Student: How does a nanobody grip a site that combines an exposed strand edge, greasy helical surfaces and scattered charges? The protein here is a DUF4325 domain-containing protein from Clostridium.

Target sequence: MKEIIVRDILKSNVAISKDDGDIVFNQIKTEIENKNSILIDFKNIDLINTAFLNNAIGKIYFIPIEKRMDTTVRIVNFPLEVMELLEEVINTAKEKASITEDA

Starting nanobody: QVQLQESGGGLVAAGGSLRLSCAASGNTSNINSMGWYRQAPGKERELVASISYAGSTEYADSVKGRFTISRDNAKNTVYLAMASLKPEDTAVYYCAASEAVFVPFRPPGEEDMDYWGQGTQVTVSS

Predicted structure:
Amino acid sequence: MKEIIVRDILKSNVAISKDDGDIVFNQIKTEIENKNSILIDFKNIDLINTAFLNNAIGKIYFIPIEKRMDTTVRIVNFPLEVMELLEEVINTAKEKASITEDA
Amino acid sequence: QVQLQESGGGLVAAGGSLRLSCAASGNTSNINSMGWYRQAPGKERELVASISYAGSTEYADSVKGRFTISRDNAKNTVYLAMASLKPEDTAVYYCAASEAVFVPFRPPGEEDMDYWGQGTQVTVSS
């Protein structure tokens, strides 16, 4: 299992930009394409928004399912005060991807 | 360092209802996801329902519309309301919890959970 520490990638306690989201997503995508399961660690991240989360996490559901079906993605140490935001991003992305893949 | 205790199992006639409860104790501040799995004789353990800290739910297709998972975060307790029970629902039902938020491509499997209860038997007679 590959650990991705968001604070170390961004070198910042702040995760609010789309560009930073894409940086994190690109590392996730690389590991999924290598058939590695992933632990994404949000320790020491103080400020997070939907722009970052959509690009970093939401885009995972749009990787072709045949590339990602054998991997797991877990998120740990996510700030509780924004947990509902994370879950909304995940659920929205799942619904959009499910529509395109279930047809 | 988390202990899960199931209750509410038993024998019930087909078409009947049961409500399972699972209380978490110990160092519970990091629990994010909780859920119910079941194992029938000769079969692998399968997800029945899961619920996140924020209340997002997932159900196995075989129980949709009949089972409802709910959660009381203040009590660290998860519930499974089972209605319209069928003999094929007969199994040992296990409570499970994880410290992780899952980004699942499929329903979470047993390897995705960090903590397990001892299980409670549900038997549905015809």

Tutor: It has to replace the water around polar groups with suitable partners while fitting against the nonpolar ones. All structures and outcomes here are computed, not measured. Numbering runs sequentially along each chain, without an antibody scheme.

At the start, the binder's CDR3 pairs its backbone with target strand residues Val73 and Ile75, and its Asp114 forms a salt bridge with target Arg74. CDR1 and CDR2 meet the target helix bearing Met83 and Glu87.

Student: What does Y53I, in CDR2, do?

Tutor: It is predicted to be harmless, with no real gain. Tyrosine rests on target Met83, and isoleucine reaches both Met83 and Leu80. Either seems to suit this nonpolar patch, and Tyr53 stays.

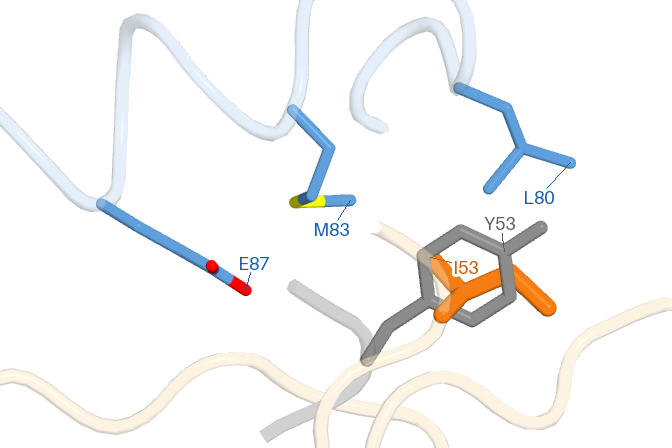
Y53I near target Leu80, Met83 and Glu87, with the old side chain gray, the new one orange and target residues blue. The close-ups each come from a single predicted structure, whose polar contacts are dashed; the text counts only contacts that most of the models share.

Student: And F102L, in CDR3?

Tutor: That is predicted to be helpful, and becomes the best design so far. Phenylalanine lies against target Arg74, whereas leucine only grazes Val73 and Arg74. Less contact does better, perhaps because leucine fits more easily beside the paired strands.

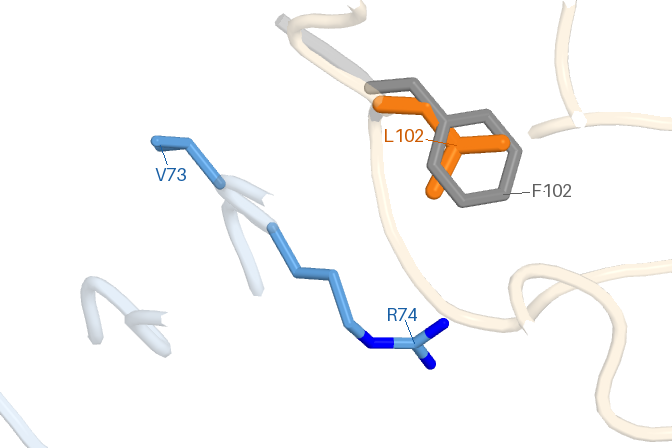
F102L beside target Val73 and Arg74.

Student: What about P104K, in the same loop?

Tutor: The prediction is helpful, and the lysine is kept. Both residues hydrogen-bond to target Tyr61 through their backbone. Nearby, binder Val103 gains target Ile60, while binder Phe105 trades Ile60 for target Ala97. Removing proline's rigid ring may let the loop settle differently.

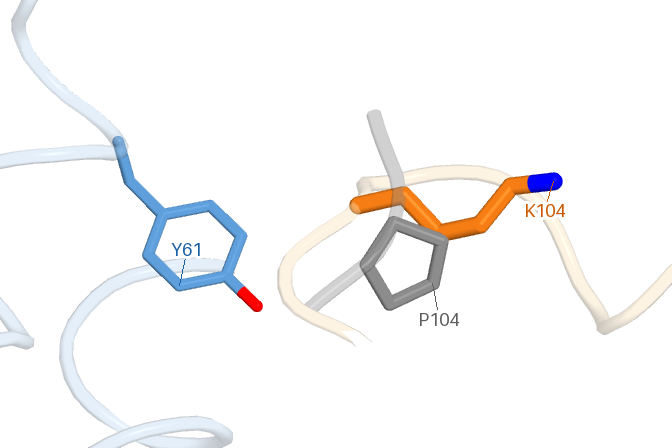
P104K with target Tyr61.

Student: How do S56M in CDR2 and F105A in CDR3 fare together?

Tutor: They are predicted to be helpful, and both carry forward. Met56 lies against target Asn91, which serine hardly reached. Phe105 sat on target Tyr61, Arg68, Lys94 and Ala97; alanine instead meets Ile65 and Met69.

Binder Lys104 loses its bond to target Tyr61 but gains Thr72, Val103 leaves target Ile75, and binder Arg106 now rests on target Met69 and hydrogen-bonds to its backbone. The loop appears to reseat, though neither mutation can take the credit alone.

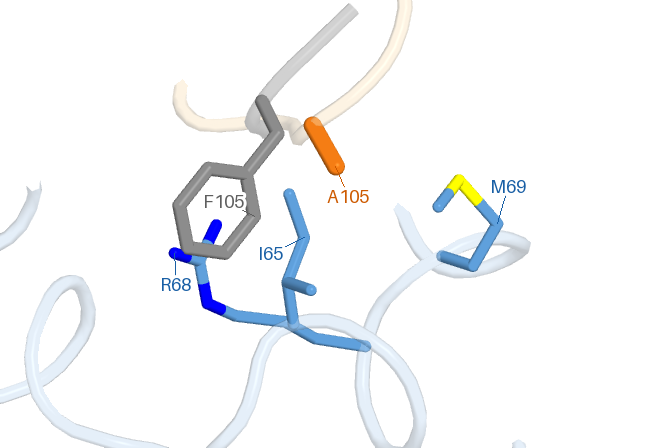
F105A with target Ile65, Arg68 and Met69, the old binder overlaid on the new pose.

Student: What about S33T in CDR1 with V103I in CDR3?

Tutor: The pair is predicted to be harmless but no improvement, so it is left behind. Neither residue at 33 steadily touches the target. Ile103 keeps valine's backbone bond to target Val73 and its packing on Ile60 and Tyr61, adding side-chain contact with Val73 and Ile90. This hydrophobic pocket apparently accepts either.

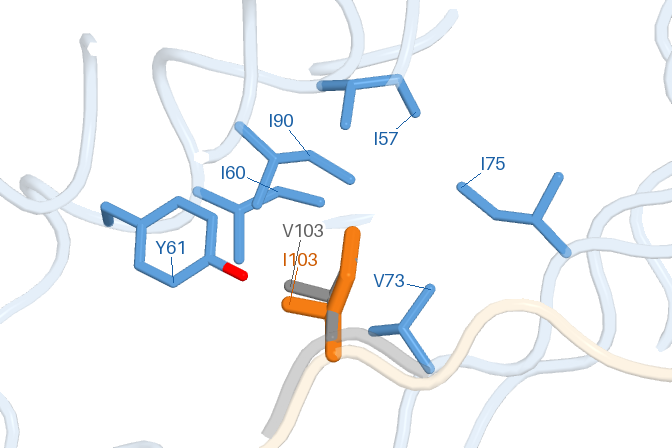
V103I among target Ile57, Ile60, Tyr61, Val73, Ile75 and Ile90.

Student: What happens with D114Y, late in CDR3?

Tutor: It is predicted to be very harmful. Aspartate pairs with target Arg74; with tyrosine, the binder has no reliable placement. Losing the negative charge is a plausible cause, although the added bulk may matter too.

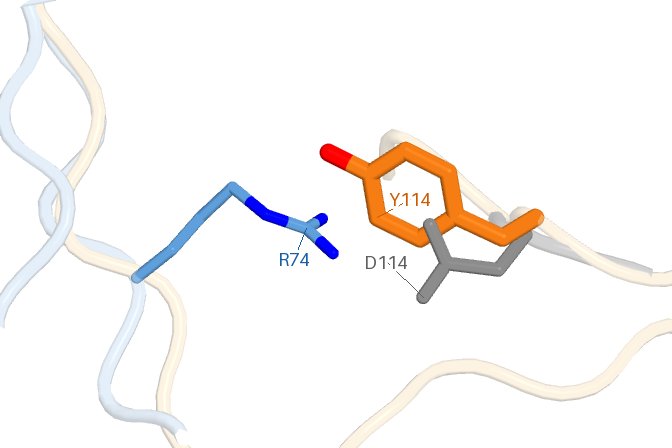
D114Y by target Arg74, the variant overlaid on the earlier design's pose.

Student: Suppose D114Y comes with Y53V and G55N in CDR2 and S98E in CDR3?

Tutor: Strongly harmful, by prediction, and the pose is uncertain. Previously, binder Tyr53 covered target Leu80 and Met83, while Gly55 and Ser98 just brushed target Glu87 and Arg74, respectively. D114Y does comparable damage alone, so we learn only that the others fail to rescue it.

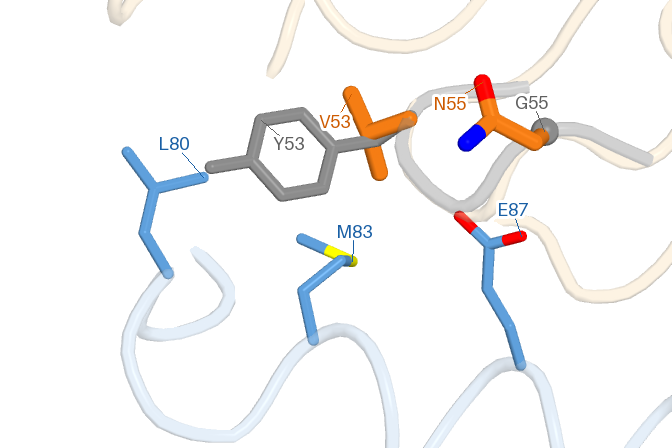
Y53V and G55N near target Leu80, Met83 and Glu87, the variant overlaid on the earlier design's pose.

Student: How about S29F in CDR1 with S98T, E99Q and V101A in CDR3?

Tutor: This set is predicted to be helpful and becomes the best design so far. Before and after, binder positions 29, 98 and 99 only skim target Leu80, Arg74 and Ile75, respectively. Ala101 gives up valine's packing on target Ile75, Met83 and Leu86 but keeps the backbone bond to Ile75, and binder Val103 gains target Ile90. A smaller side chain might let the loop sit deeper, but no mutation is isolated.

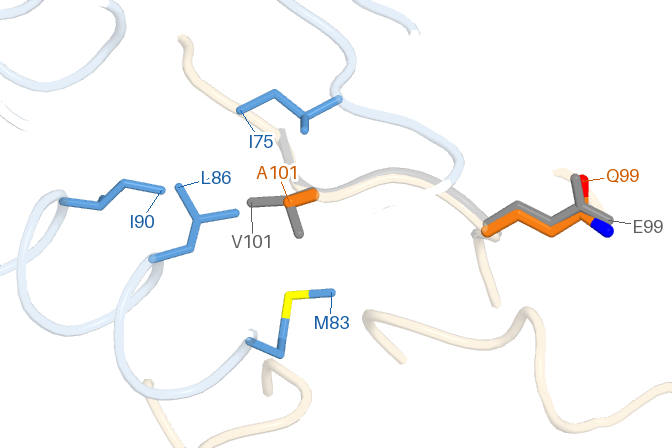
V101A and E99Q with target Ile75, Met83, Leu86 and Ile90.

Student: What comes of N32K in CDR1, Y53L, A100Y and D114G?

Tutor: Together they are predicted to be severely harmful. Lys32 still touches target Met83, Leu53 loses target Leu80, and Tyr100 spreads beyond target Arg74 to Leu39 and Val76. Gly114 has no salt bridge, and binder Asp112 loses its backbone bond to Arg74. Abandoning that arginine may outweigh the added packing, though the blame cannot be divided.

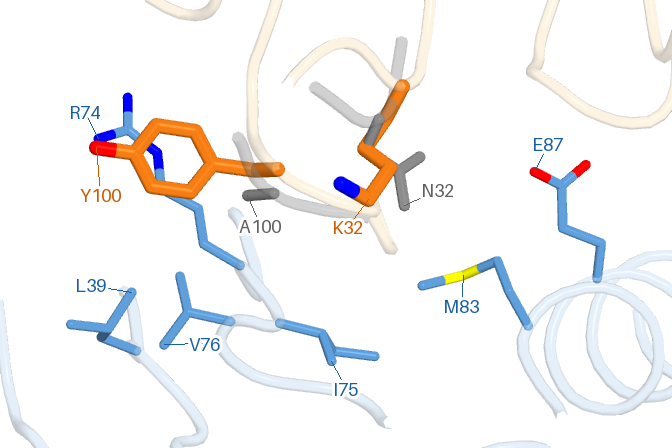
A100Y and N32K with target Leu39, Arg74, Ile75, Val76, Met83 and Glu87.

Student: And A100W with R106S, both in CDR3?

Tutor: The predicted effect is very harmful, with no trustworthy pose. Binder Ala100 sat against target Arg74, while Arg106 held target Met69 and formed a salt bridge with Asp70. Tryptophan may crowd the strand, and serine cannot replace arginine's reach or charge; either could be responsible.

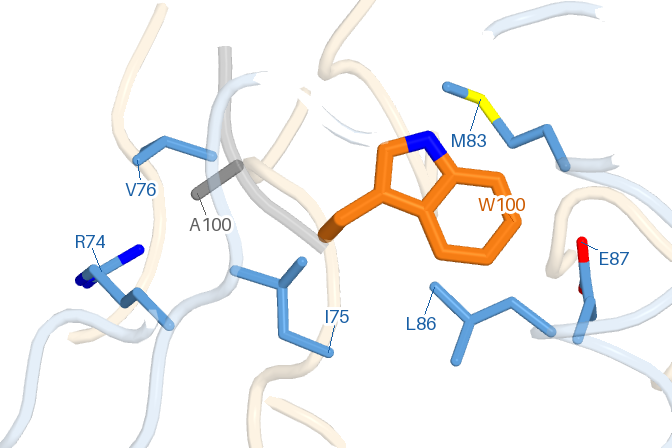
A100W with target Arg74, Ile75, Val76, Met83, Leu86 and Glu87.

Student: What if L102F restores the original residue?

Tutor: That is predicted to be harmful. Where leucine touches lightly, the ring presses on target Thr72 and Arg74. Binder Ala100 and Asp112 both lose hold of Arg74, and Val103 exchanges target Ile90 for Val73. The ring seems to gain contact at its neighbours' expense.

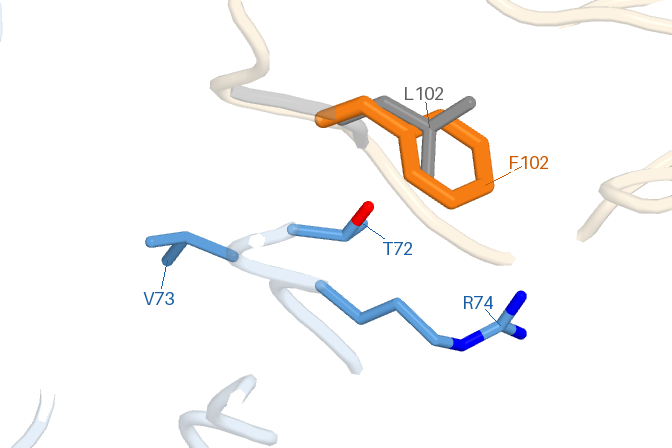
L102F with target Thr72, Val73 and Arg74.

Student: How do A54K and E58L in CDR2 fare with A100L and A101Y?

Tutor: They are predicted to be highly harmful, leaving the binder's position unresolved. Binder Ala54 sat on target Glu87 and bonded to it through the backbone, while Glu58 scarcely reached target Lys94. Ala100 and Ala101 lay along the target strand. Enlarging three closely placed alanines may cause crowding, but no single culprit emerges.

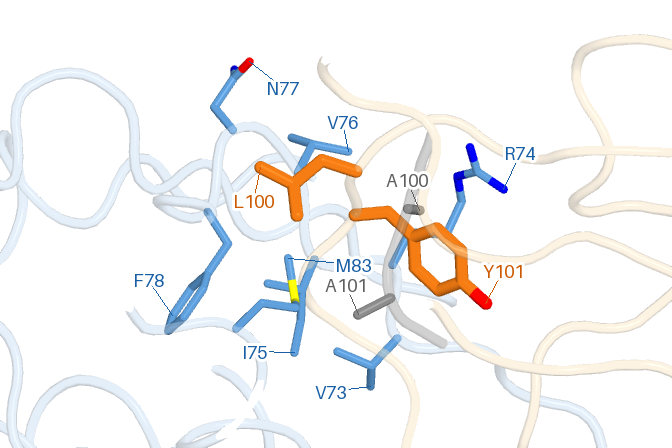
A101Y and A100L with target Val73 through Phe78 and Met83, the variant overlaid on the earlier design's pose.

Student: What does L102Y do?

Tutor: Tyrosine is predicted to be very harmful. Unlike leucine, it leans on target Thr72 and Arg74 and hydrogen-bonds to the arginine, while binder Asp112 loses its own bond there. It may compete with an existing partner, though the contacts don't fully explain why it does worse than phenylalanine.

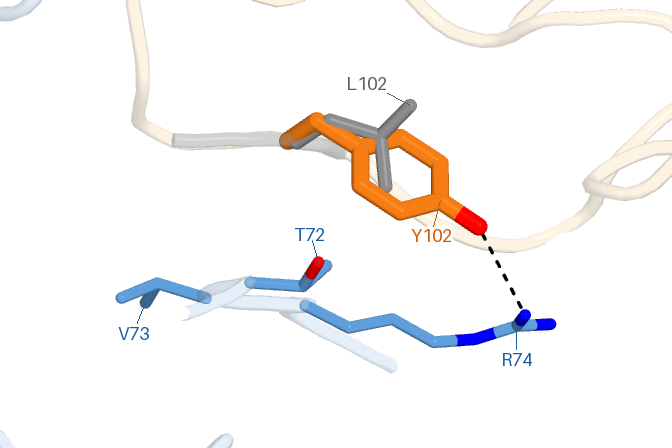
L102Y with target Thr72, Val73 and Arg74.

Student: What about F29M, N32Q, Y53N and V103T?

Tutor: The combination is predicted to be severely harmful, and no dependable pose emerges. Binder Phe29 only grazed target Leu80, but Asn32 and Tyr53 covered target Met83, and Val103 nestled against target Ile60, Tyr61 and Ile90. Polar groups at 53 and 103 plausibly suit those greasy surfaces poorly, although neither is tested alone.

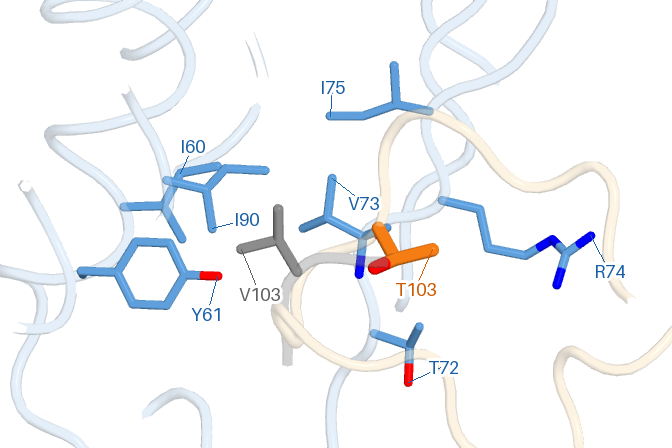
V103T with target Ile60, Tyr61, Thr72 through Ile75 and Ile90, the variant overlaid on the earlier design's pose.

Student: And A100D?

Tutor: It is predicted to be strongly harmful. Aspartate keeps alanine's contact with target Arg74, adds a salt bridge to it and touches target Val76. Binder Leu102 now presses on Arg74, and Val103 loses target Ile90. Stripping water from a carboxylate and shifting the loop may cost more than the new pairing repays.

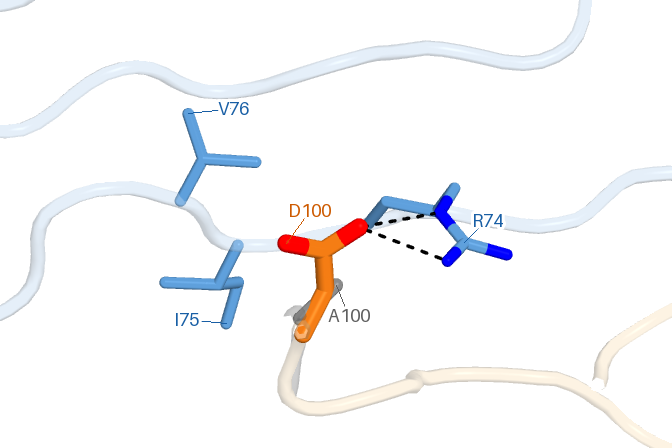
A100D with target Arg74, Ile75 and Val76.

Student: What about F29L with L102M?

Tutor: The prediction is harmful, so neither is kept. Position 29 still just brushes target Leu80, and Met102 settles on target Thr72, which leucine hardly touched. The contacts offer no clear explanation.

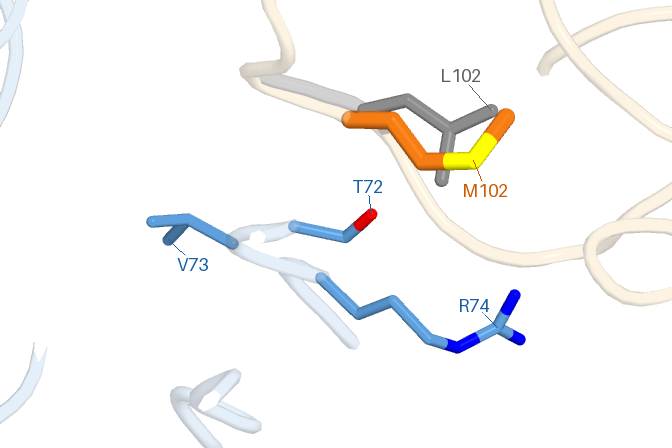
L102M with target Thr72, Val73 and Arg74.

Student: Which design comes out best overall?

Tutor: The one carrying S29F, S56M, S98T, E99Q, V101A, F102L, P104K and F105A. It is predicted to be far better than the start, with a confidently modelled interface.

Final sequence: QVQLQESGGGLVAAGGSLRLSCAASGNTFNINSMGWYRQAPGKERELVASISYAGMTEYADSVKGRFTISRDNAKNTVYLAMASLKPEDTAVYYCAATQAALVKARPPGEEDMDYWGQGTQVTVSS

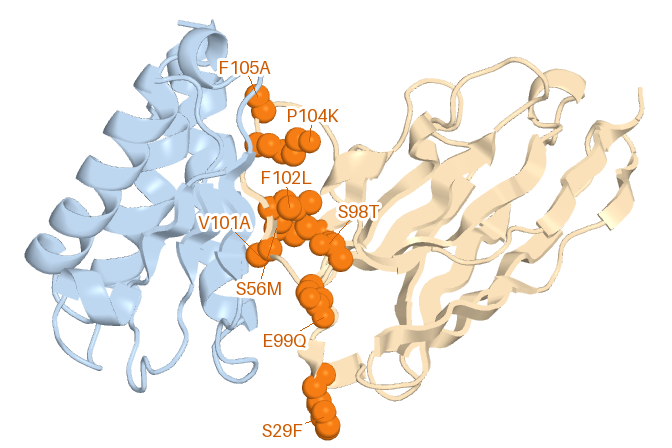
The final complex, target pale blue and binder pale orange, with side chains that differ from the start as orange spheres.

Student: So what does this target want from a binder?

Tutor: The predictions favor a CDR3 whose backbone, at 101 and 103, pairs with target Ile75 and Val73. They favor alanine at 100, leucine at 102, and valine or isoleucine at 103 for the pocket around target Ile60, Tyr61 and Ile90. Lysine beats proline at 104; the alanines at 101 and 105 have support only in combination.

The preferred design pairs binder Asp114 with target Arg74 and binder Arg106 with target Asp70. In CDR2, it has a hydrophobic residue at 53 over target Leu80 and Met83, Ser52 and Ala54 bonding to target Glu87, and Met56 against target Asn91.

The predictions argue against aromatic rings at 102, aspartate at 100 and giving up Asp114, and less firmly against bulk at 100 or polarity at 103. Around target Arg74, they favor preserving the existing fit over adding contacts.